Fitting a nanobody to an acidic surface of a sulfurtransferase

A surface crowded with carboxylates poses an awkward chemical problem. Its charged groups are comfortable in water, so a binder that covers them must replace that water with well-placed hydrogen bonds and counter-charges. This site, on a sulfurtransferase from Gammaproteobacteria, is mostly helical, with many glutamates, a few basic residues and some aromatic rings among them. All the structures and binding effects described here are predicted by calculation, and none is an experimental observation.

The target sequence is: MTADIAFDAYGFLTDPEAWNEEVAQAIAEKLGLGRLTEDHWNIIGYVREHYLKTGAIHPPEEICHRFHLDKRCIWQLFKGPLELWKVAGLPYPGAEAYTYMADMEPPA

The starting nanobody (VHH) is: QVQLVESGGALVQPGGSLRLSCAASGFTDGLYWVRWYRQAPGKEREWVAGMFSDVKSGSYEDSVKGRFTISRDDARNTVYLQMNSLKPEDTAVYYCNVFQGENYWGQGTQVTVSS

Folding the sequences together gives this model.
Amino acid sequence: MTADIAFDAYGFLTDPEAWNEEVAQAIAEKLGLGRLTEDHWNIIGYVREHYLKTGAIHPPEEICHRFHLDKRCIWQLFKGPLELWKVAGLPYPGAEAYTYMADMEPPA
Amino acid sequence: QVQLVESGGALVQPGGSLRLSCAASGFTDGLYWVRWYRQAPGKEREWVAGMFSDVKSGSYEDSVKGRFTISRDDARNTVYLQMNSLKPEDTAVYYCNVFQGENYWGQGTQVTVSS
Repeated sequence: MTADIAFDAYGFLTDPEAWNEEVAQAIAEKLGLGRLTEDHWNIIGYVREHYLKTGAIHPPEEICHRFHLDKRCIWQLFKGPLELWKVAGLPYPGAEAYTYMADMEPPA
Repeated sequence: QVQLVESGGALVQPGGSLRLSCAASGFTDGLYWVRWYRQAPGKEREWVAGMFSDVKSGSYEDSVKGRFTISRDDARNTVYLQMNSLKPEDTAVYYCNVFQGENYWGQGTQVTVSS
């Protein structure tokens, strides 16, 4: 059912083509998020589409606004931008983007 | 203008097969994330199967694994759901969904499994 899945030393999926919804749910369970809801999936789909097509990394508040969610939705739903990135099955984003995501605090 | 049109729903005996189609028009960059949902009378709409354009395999709800197969023909912008070994519990309106920046829905096609 699930293809062979490889993660790098930071916990990012190395092959974005090996990802699917079942892999995403498995990653989410490992991160303690529980079962992914439609709000999770909308955000996951949006982030994957834009990053894989354009390389764009949208700010969390912009994503939340688009889906009519609270401005803190990435922390509420995923515990943070880094966790969202991992659940979305995106590869290691580089040291600058990693640090940016890891250090980002939820808006007040 | 984006439009999704499902077809192929029918009345089928238990154990039978159907192939649903979803013709998509108005998408300029192909179909990104295609999904099938279904809604039985008196129940909430439920996810059945999904497939992203950038992955190797589809995913399925547990009760349909091994019986249903999602596929796509990117040249025709068409999504399929092959349904085998149909059961009365599969009776529902089946909806095509495409996520591409936002959700787009079809009108649904009725599948009835009854003797």

Residues are numbered sequentially along each chain, without an antibody numbering scheme. In the starting model, the binder's CDR1 lies along target Glu38 to Glu49, CDR2 covers target Glu17 to Glu22 and reaches Arg48, and CDR3 meets the region around target Tyr46 and Arg66. This design is the running best at the outset, and each variant is built from the running best and compared with it.

The substitution p.Gly50Lys, in CDR2, scores below the running best and is not kept. Binder Gly50 only grazes target Glu21. A lysine might seem a natural partner for that carboxylate, but the variant cannot be placed reliably on the target. One possibility is that there is too little room here for a long side chain, whatever its charge.

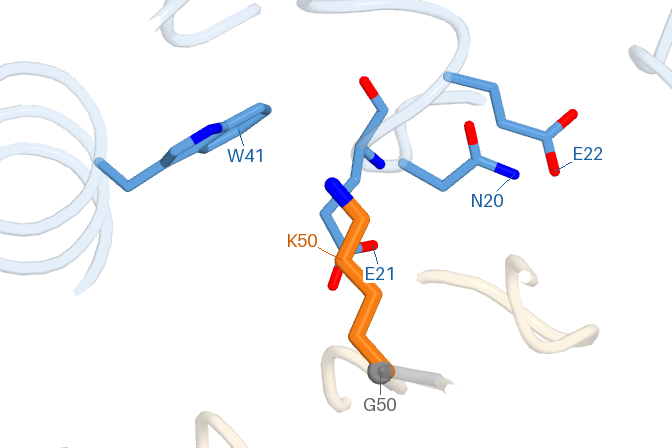
Close-up of p.Gly50Lys laid onto the earlier design's pose, with the old residue in gray, the new side chain in orange and target Asn20, Glu21, Glu22 and Trp41 in blue. In every panel, a dashed line is a polar contact in that particular model; some don't hold up in repeat predictions, and the text doesn't count them.

Pairing p.Tyr32Ser in CDR1 with p.Lys56Gly in CDR2 is disfavored by the calculation. Binder Tyr32 rests against target Arg48 and Glu49, while binder Lys56 lies against target Glu17 and shares a main-chain hydrogen bond with it. The variant has no dependable binding geometry. Serine gives up the ring's broad surface, and glycine could loosen the backbone that makes the hydrogen bond, so either may contribute.

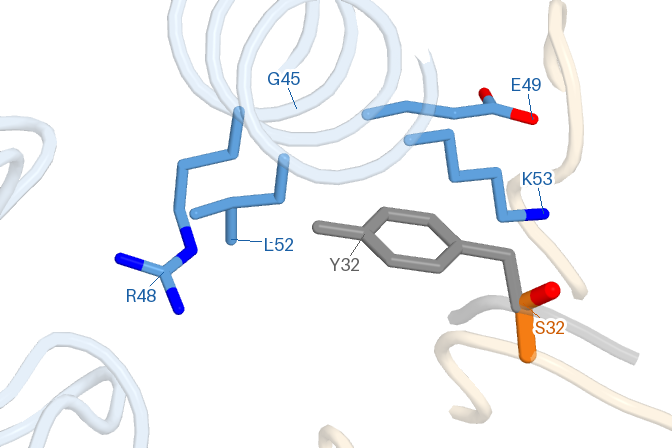
The p.Tyr32Ser substitution beside target Arg48, Glu49, Leu52 and Lys53.

A variant combining p.Asp54Asn, p.Ser59Pro and p.Glu102Arg scores below the running best. In CDR2, Asp54 forms a salt bridge with target Arg48 and Ser59 hydrogen-bonds to target Glu21, while Glu102 in CDR3 just brushes target Arg66. Asparagine removes the charge from that bridge, and proline both restricts the backbone and lacks an amide hydrogen. Arginine could bring like charges together. With the new pose uncertain, these possible costs cannot be separated.

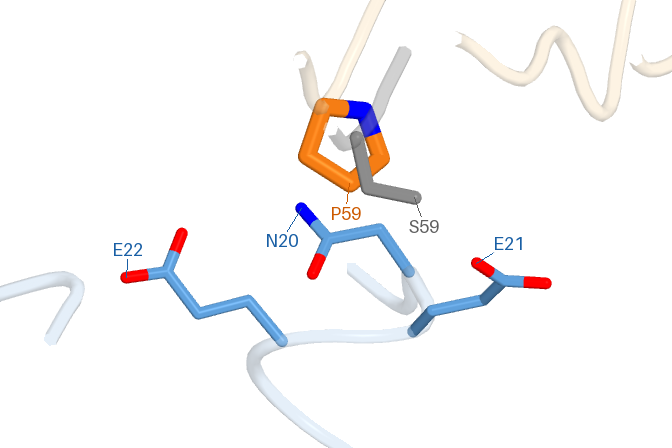
The p.Ser59Pro substitution with target Asn20, Glu21 and Glu22.

With p.Tyr32Ser and p.Lys56Ser together, the design scores below the running best. The contacts at stake are again those of the binder's ring with target Arg48 and Glu49 and of its lysine with target Glu17, and no trustworthy arrangement emerges. Serine at binder position 56 is less flexible than glycine, so glycine's flexibility cannot be the common explanation for the two paired variants.

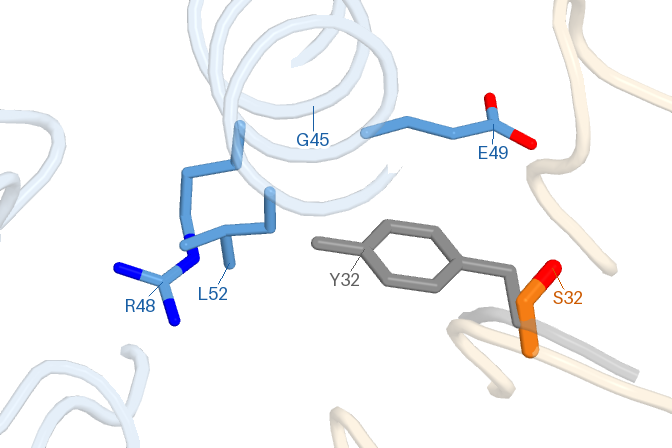
The p.Tyr32Ser substitution near target Gly45, Arg48, Glu49 and Leu52.

The single substitution p.Phe52Tyr, in CDR2, is disfavored by the calculation. Binder Phe52 nestles against target Trp19 and Glu21, whereas the tyrosine variant has no well-defined placement. The only chemical difference is a hydroxyl at the tip of the ring. It may not fit, or it may be shielded from water without finding a hydrogen-bond partner.

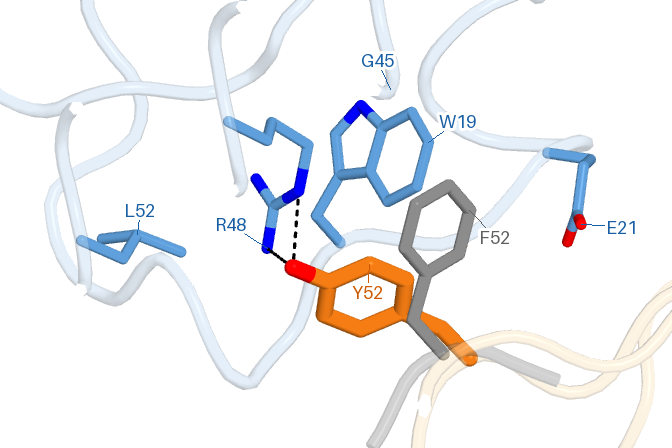
The p.Phe52Tyr substitution among target Trp19, Glu21, Gly45, Arg48 and Leu52.

On its own, p.Tyr32Ser scores below the running best. This shows that the serine is costly even with binder Lys56 intact. The variant's contacts are uncertain, but the likely reason is reach: a tyrosine ring can cover the aliphatic stems of target Arg48 and Glu49, and serine is too short to do so.

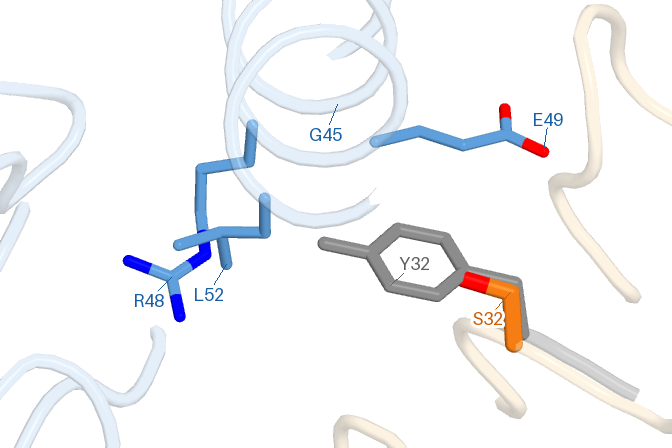
Close-up of p.Tyr32Ser with target Gly45, Arg48, Glu49 and Leu52.

In CDR3, p.Gln100His scores about level with the running best and is not carried forward. Glutamine makes only glancing contact with target Glu49 and Lys53, and histidine does the same. Exchanging two polar side chains appears to matter little where neither engages the target closely.

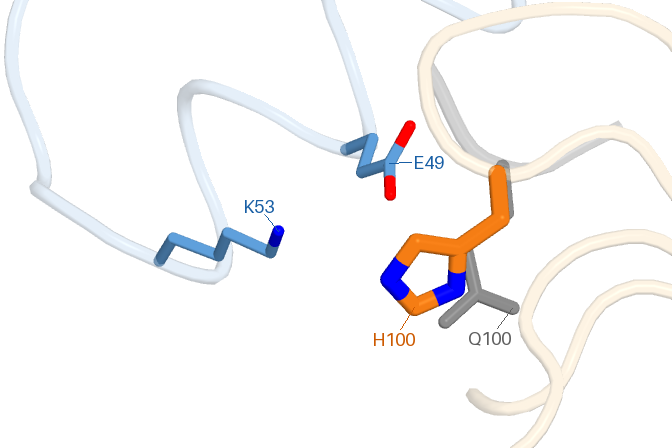
The p.Gln100His substitution beside target Glu49 and Lys53.

The combination of p.Arg35Lys and p.Phe99His is disfavored by the calculation. Arg35 in CDR1 forms a salt bridge with target Glu38, and Phe99 in CDR3 sits against target Asn42, Gly45, Tyr46 and Phe67. Both substitutions look mild, yet the model no longer settles on a pose. Lysine keeps the charge but lacks arginine's reach and forked hydrogen bonding, while histidine offers a smaller, more polar ring to a partly aromatic patch. Either could be responsible.

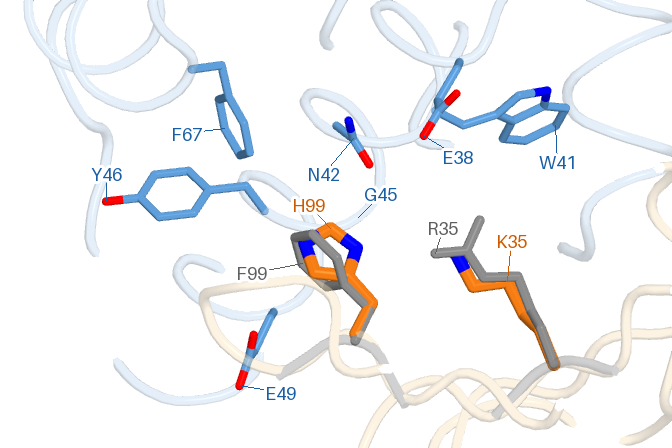
The p.Phe99His and p.Arg35Lys substitutions with target Glu38, Asn42, Gly45, Tyr46 and Phe67.

Introducing p.Asp54Gly, p.Gly58Asp and p.Gly101Arg gives a variant that scores below the running best. The first removes the carboxylate paired with target Arg48. The second puts an acid where binder Gly58 skims target Asn20, in an already acidic stretch, and the third adds a long cation where the binder's backbone hydrogen-bonds to target Glu49 and Arg66. Poorer charge matching is a reasonable guess, though the new contacts are too uncertain to confirm it.

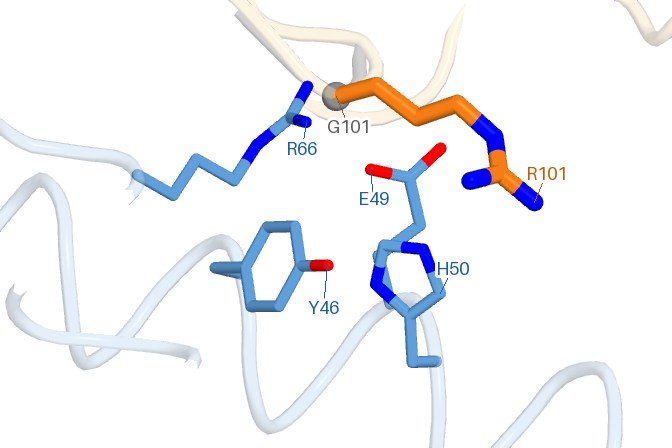
The p.Gly101Arg substitution laid onto the earlier design's pose, near target Tyr46, Glu49, His50 and Arg66.

Taken together, p.Arg35Gly, p.Asp54Asn and p.Val55Ile are disfavored by the calculation. They remove the charged partners of target Glu38 and Arg48, and enlarge the CDR2 valine that leans on target Trp19. No reliable complex is predicted. Losing the salt bridges could well be enough, so the result says little about isoleucine itself.

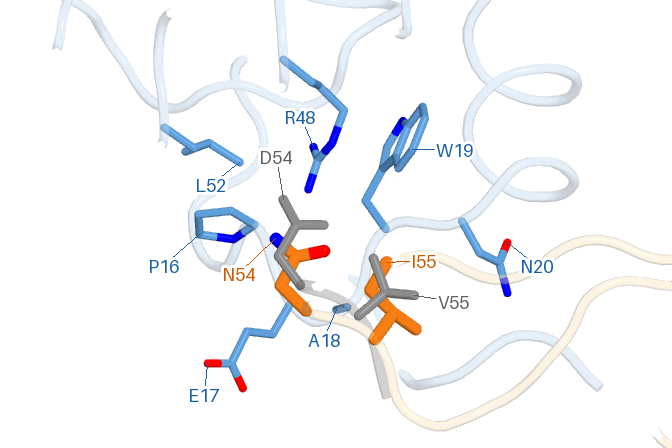
The p.Val55Ile and p.Asp54Asn substitutions superimposed on the earlier design's pose, with target Glu17, Trp19 and Arg48.

The variant carrying p.Arg35Thr, p.Gly50Thr and p.Glu102Asp scores below the running best, which is still the starting design. Threonine cannot reproduce the salt bridge from binder Arg35 to target Glu38, and at binder position 50 it adds a branched side chain close to target Glu21. Aspartate shortens a residue that scarcely reaches target Arg66. The pose is unresolved, and although the threonines look more disruptive chemically, neither is tested alone.

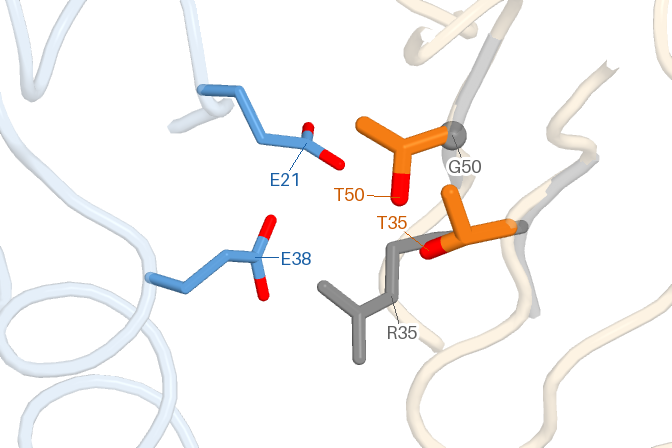
The p.Gly50Thr and p.Arg35Thr substitutions laid onto the earlier design's pose, with target Glu21 and Glu38.

In CDR2, p.Ser53Ala scores above the running best and takes its place. Neither serine nor alanine makes a persistent contact with the target, so direct contacts do not explain the gain. The position lies between binder Phe52 and Asp54, and removing its hydroxyl might help the loop present those neighbours. Binder Ala53 is carried forward.

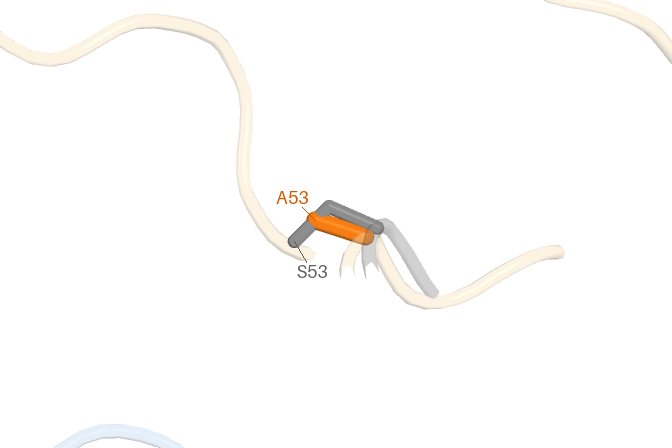
Close-up of p.Ser53Ala, with no target residue near enough to be drawn.

On this background, p.Phe99Tyr scores far below the running best. Binder Phe99 fits against target Asn42, Gly45, Tyr46 and Phe67, where the glycine's lack of a side chain should let a ring approach the helix closely. The tyrosine variant cannot be positioned with any assurance. Since the hydroxyl is the only change, this patch seems to have either no space or no suitable partner for it.

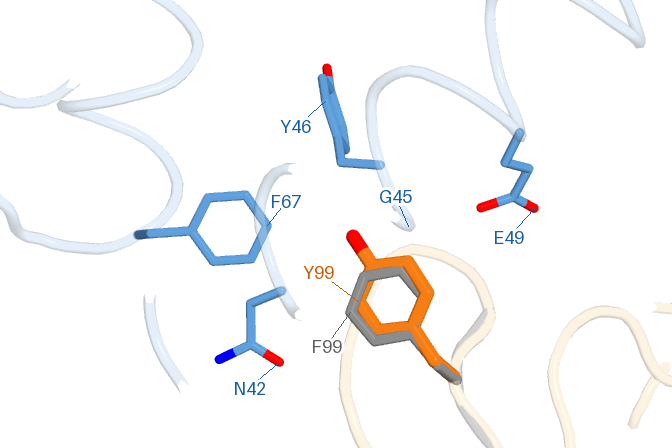
The p.Phe99Tyr substitution among target Asn42, Gly45, Tyr46, Glu49 and Phe67.

The set p.Tyr32Leu, p.Gly50Asn and p.Phe52Tyr is strongly disfavored by the calculation. In the running best, binder Tyr32 lies on target Arg48 and Glu49 and also hydrogen-bonds to the latter's backbone, which leucine's side chain cannot do. Asparagine adds bulk near target Glu21, and the binder ring that meets target Trp19, Glu21 and Gly45 gains a hydroxyl already disfavored on its own. Without a credible pose, the loss cannot be divided among them.

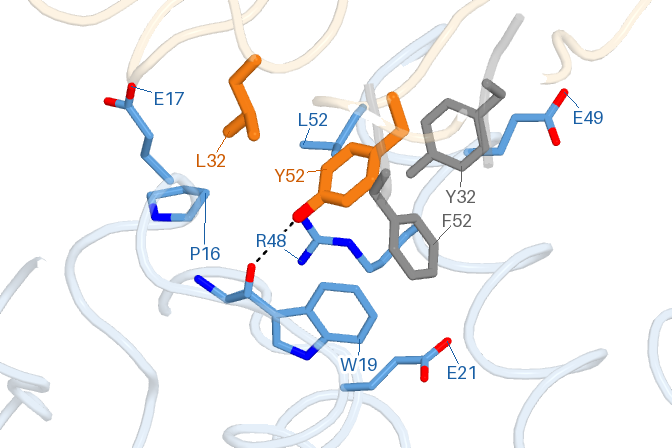
The p.Phe52Tyr and p.Tyr32Leu substitutions with target Trp19, Glu21, Arg48 and Glu49.

With p.Tyr32His, p.Arg35His and p.Gly50Lys, the design scores far below the running best. Histidine offers target Arg48 and Glu49 a smaller ring than tyrosine and, being short and mostly neutral, is a poor stand-in for arginine opposite target Glu38. The lysine near target Glu21 repeats a substitution that scores lower alone. The binding mode is uncertain, and all three may contribute.

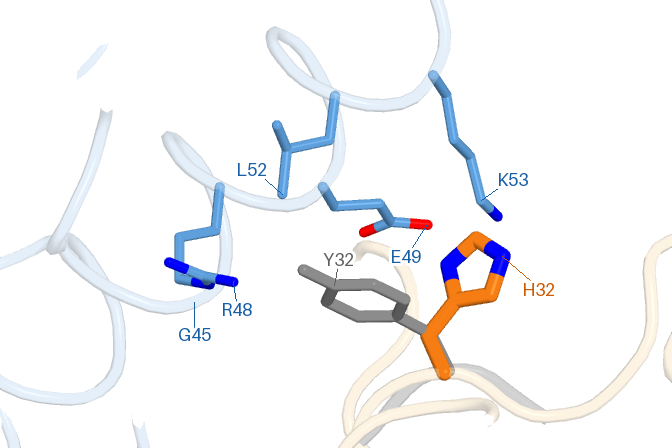
The p.Tyr32His substitution superimposed on the earlier design's pose, beside target Arg48, Glu49, Leu52 and Lys53.

Pairing p.Gly30Ile in CDR1 with p.Ser59Gly in CDR2 gives a variant that scores far above the running best, and both are carried forward. Binder position 30 has no lasting target contact before or after. Binder Ser59 lies against target Asn20, Glu21 and Glu22 and hydrogen-bonds to Glu21; the glycine that replaces it bonds to that glutamate through its backbone. The backbone of binder Met51 also gains a hydrogen bond to target Glu21. Meanwhile, binder Trp33 loses its packing against the same glutamate, and binder Tyr32 loses its bond to the backbone of target Glu49.

Removing the serine side chain may let the target carboxylate settle against the binder's main chain, whose amide groups are good partners for an anion. Isoleucine could also help by restricting CDR1, however, and neither substitution can take the credit alone.

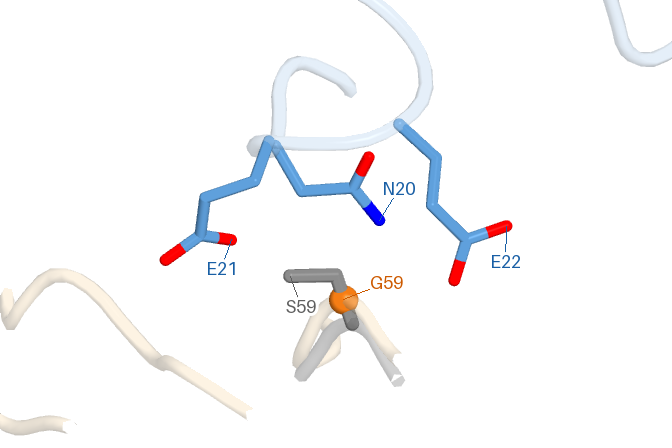
The p.Ser59Gly substitution with target Asn20, Glu21 and Glu22.

The single substitution p.Val55Gly, in CDR2, is strongly disfavored by the calculation. Binder Val55 presses against target Trp19, and with glycine there the model finds no convincing placement. The substitution removes a compact hydrophobic partner for the indole and makes the loop more flexible, either of which could account for so large a drop.

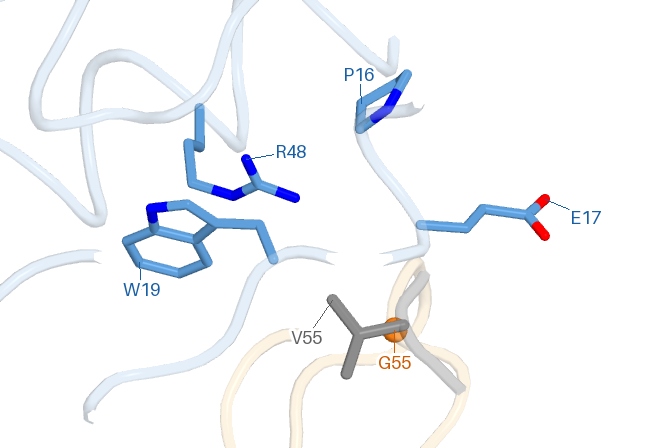
The p.Val55Gly substitution near target Pro16, Glu17, Trp19 and Arg48.

A variant combining p.Met51Arg, p.Gln100Asn and p.Gly101Met is favored by the calculation and becomes the running best. In CDR2, Arg51 keeps the backbone hydrogen bond to target Glu21 and shows no salt bridge, despite its charge. In CDR3, Asn100 stays at the fringe of target Glu49, like the glutamine before it. Binder Met101 preserves the backbone bonds to target Glu49 and Arg66 and adds packing against target Tyr46 and Glu49.

Elsewhere, binder Tyr32 gains a hydrogen bond to target Arg48 and contact with target Leu52, and binder Ser57 gains a hydrogen bond to target Asn20. A flexible thioether lying against an aromatic ring is an appealing explanation for the improvement, but the methionine is not tested apart from its companions.

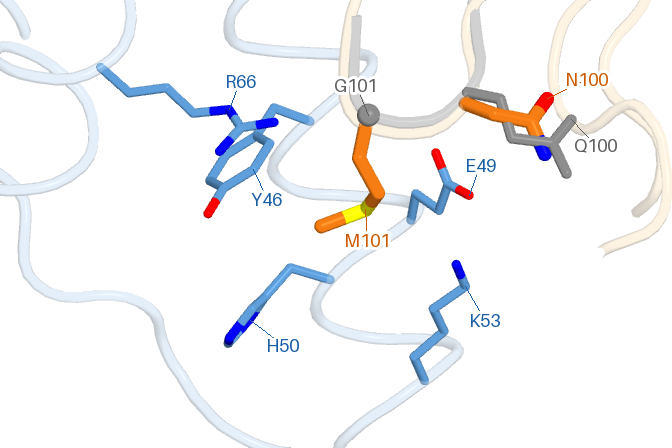
The p.Gly101Met and p.Gln100Asn substitutions with target Tyr46, Glu49, His50, Lys53 and Arg66.

Together, p.Phe52Tyr, p.Asp54Gln and p.Phe99Ser score far below the running best and are not kept. Binder Phe52 now contacts target Trp19, Glu21 and Arg48, binder Asp54 pairs with that arginine, and binder Phe99 covers target Gly45 and Tyr46. The variant, which has no dependable pose, adds the previously disfavored hydroxyl, neutralizes the acid and removes a ring. It probably disturbs the CDR2 and CDR3 contacts at once.

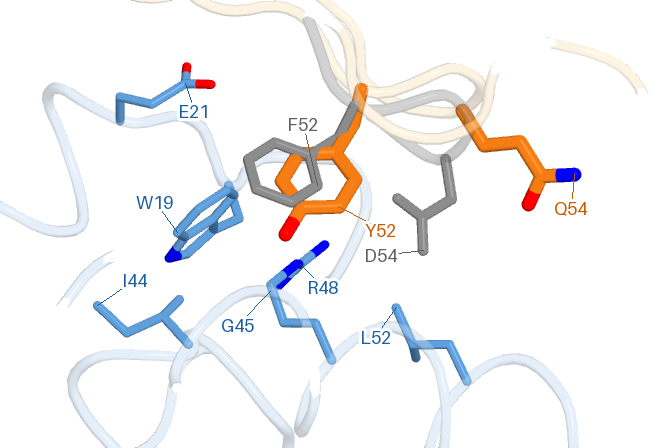
The p.Phe52Tyr and p.Asp54Gln substitutions among target Trp19, Glu21, Ile44 and Arg48.

The best design overall carries p.Gly30Ile, p.Met51Arg, p.Ser53Ala, p.Ser59Gly, p.Gln100Asn and p.Gly101Met. It scores far above the starting nanobody, and its interface is predicted with confidence.

Its sequence is: QVQLVESGGALVQPGGSLRLSCAASGFTDILYWVRWYRQAPGKEREWVAGRFADVKSGGYEDSVKGRFTISRDDARNTVYLQMNSLKPEDTAVYYCNVFNMENYWGQGTQVTVSS

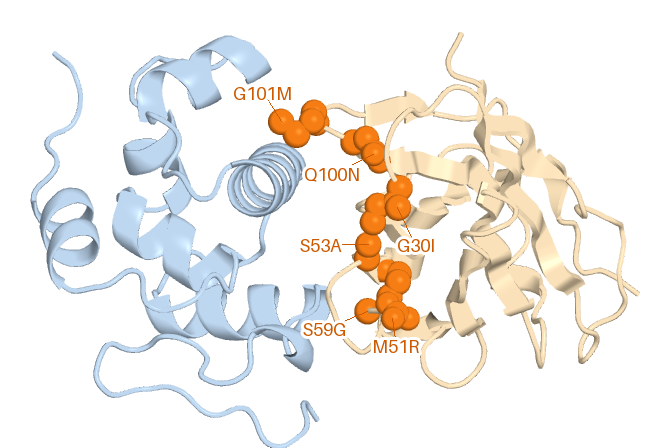
The whole final complex, with the target in pale blue, the binder in pale orange and the side chains that differ from the start as orange spheres.

Against this target, the predictions favor a binder that covers the nonpolar patches with closely fitting side chains. The clearest evidence, from single substitutions, supports binder Phe52 and Val55 against target Trp19, binder Phe99 against target Gly45 and Tyr46, and binder Tyr32 across target Arg48 and Glu49. The predictions also favor keeping binder Arg35 opposite target Glu38 and binder Asp54 opposite target Arg48, although these are only ever changed alongside other residues. In the final model, further salt bridges join binder Asp29, Lys56 and Lys65 to target Lys53, Asp15 and Glu22, respectively.

The favored designs meet target Glu21 with hydrogen bonds from binder Trp33 and the main chain at positions 51 and 59, with glycine at 59. Alanine is preferred to serine at binder position 53, and the best design has methionine at 101 against target Tyr46; the support for that glycine and methionine, as for binder Ile30, comes from combined substitutions. What the predictions advise against is adding a hydroxyl to either interface phenylalanine, cutting back binder Tyr32 or Val55, giving up the charges at binder positions 35 and 54, or placing a bulky residue at binder position 50, even one whose charge seems to suit an acidic surface.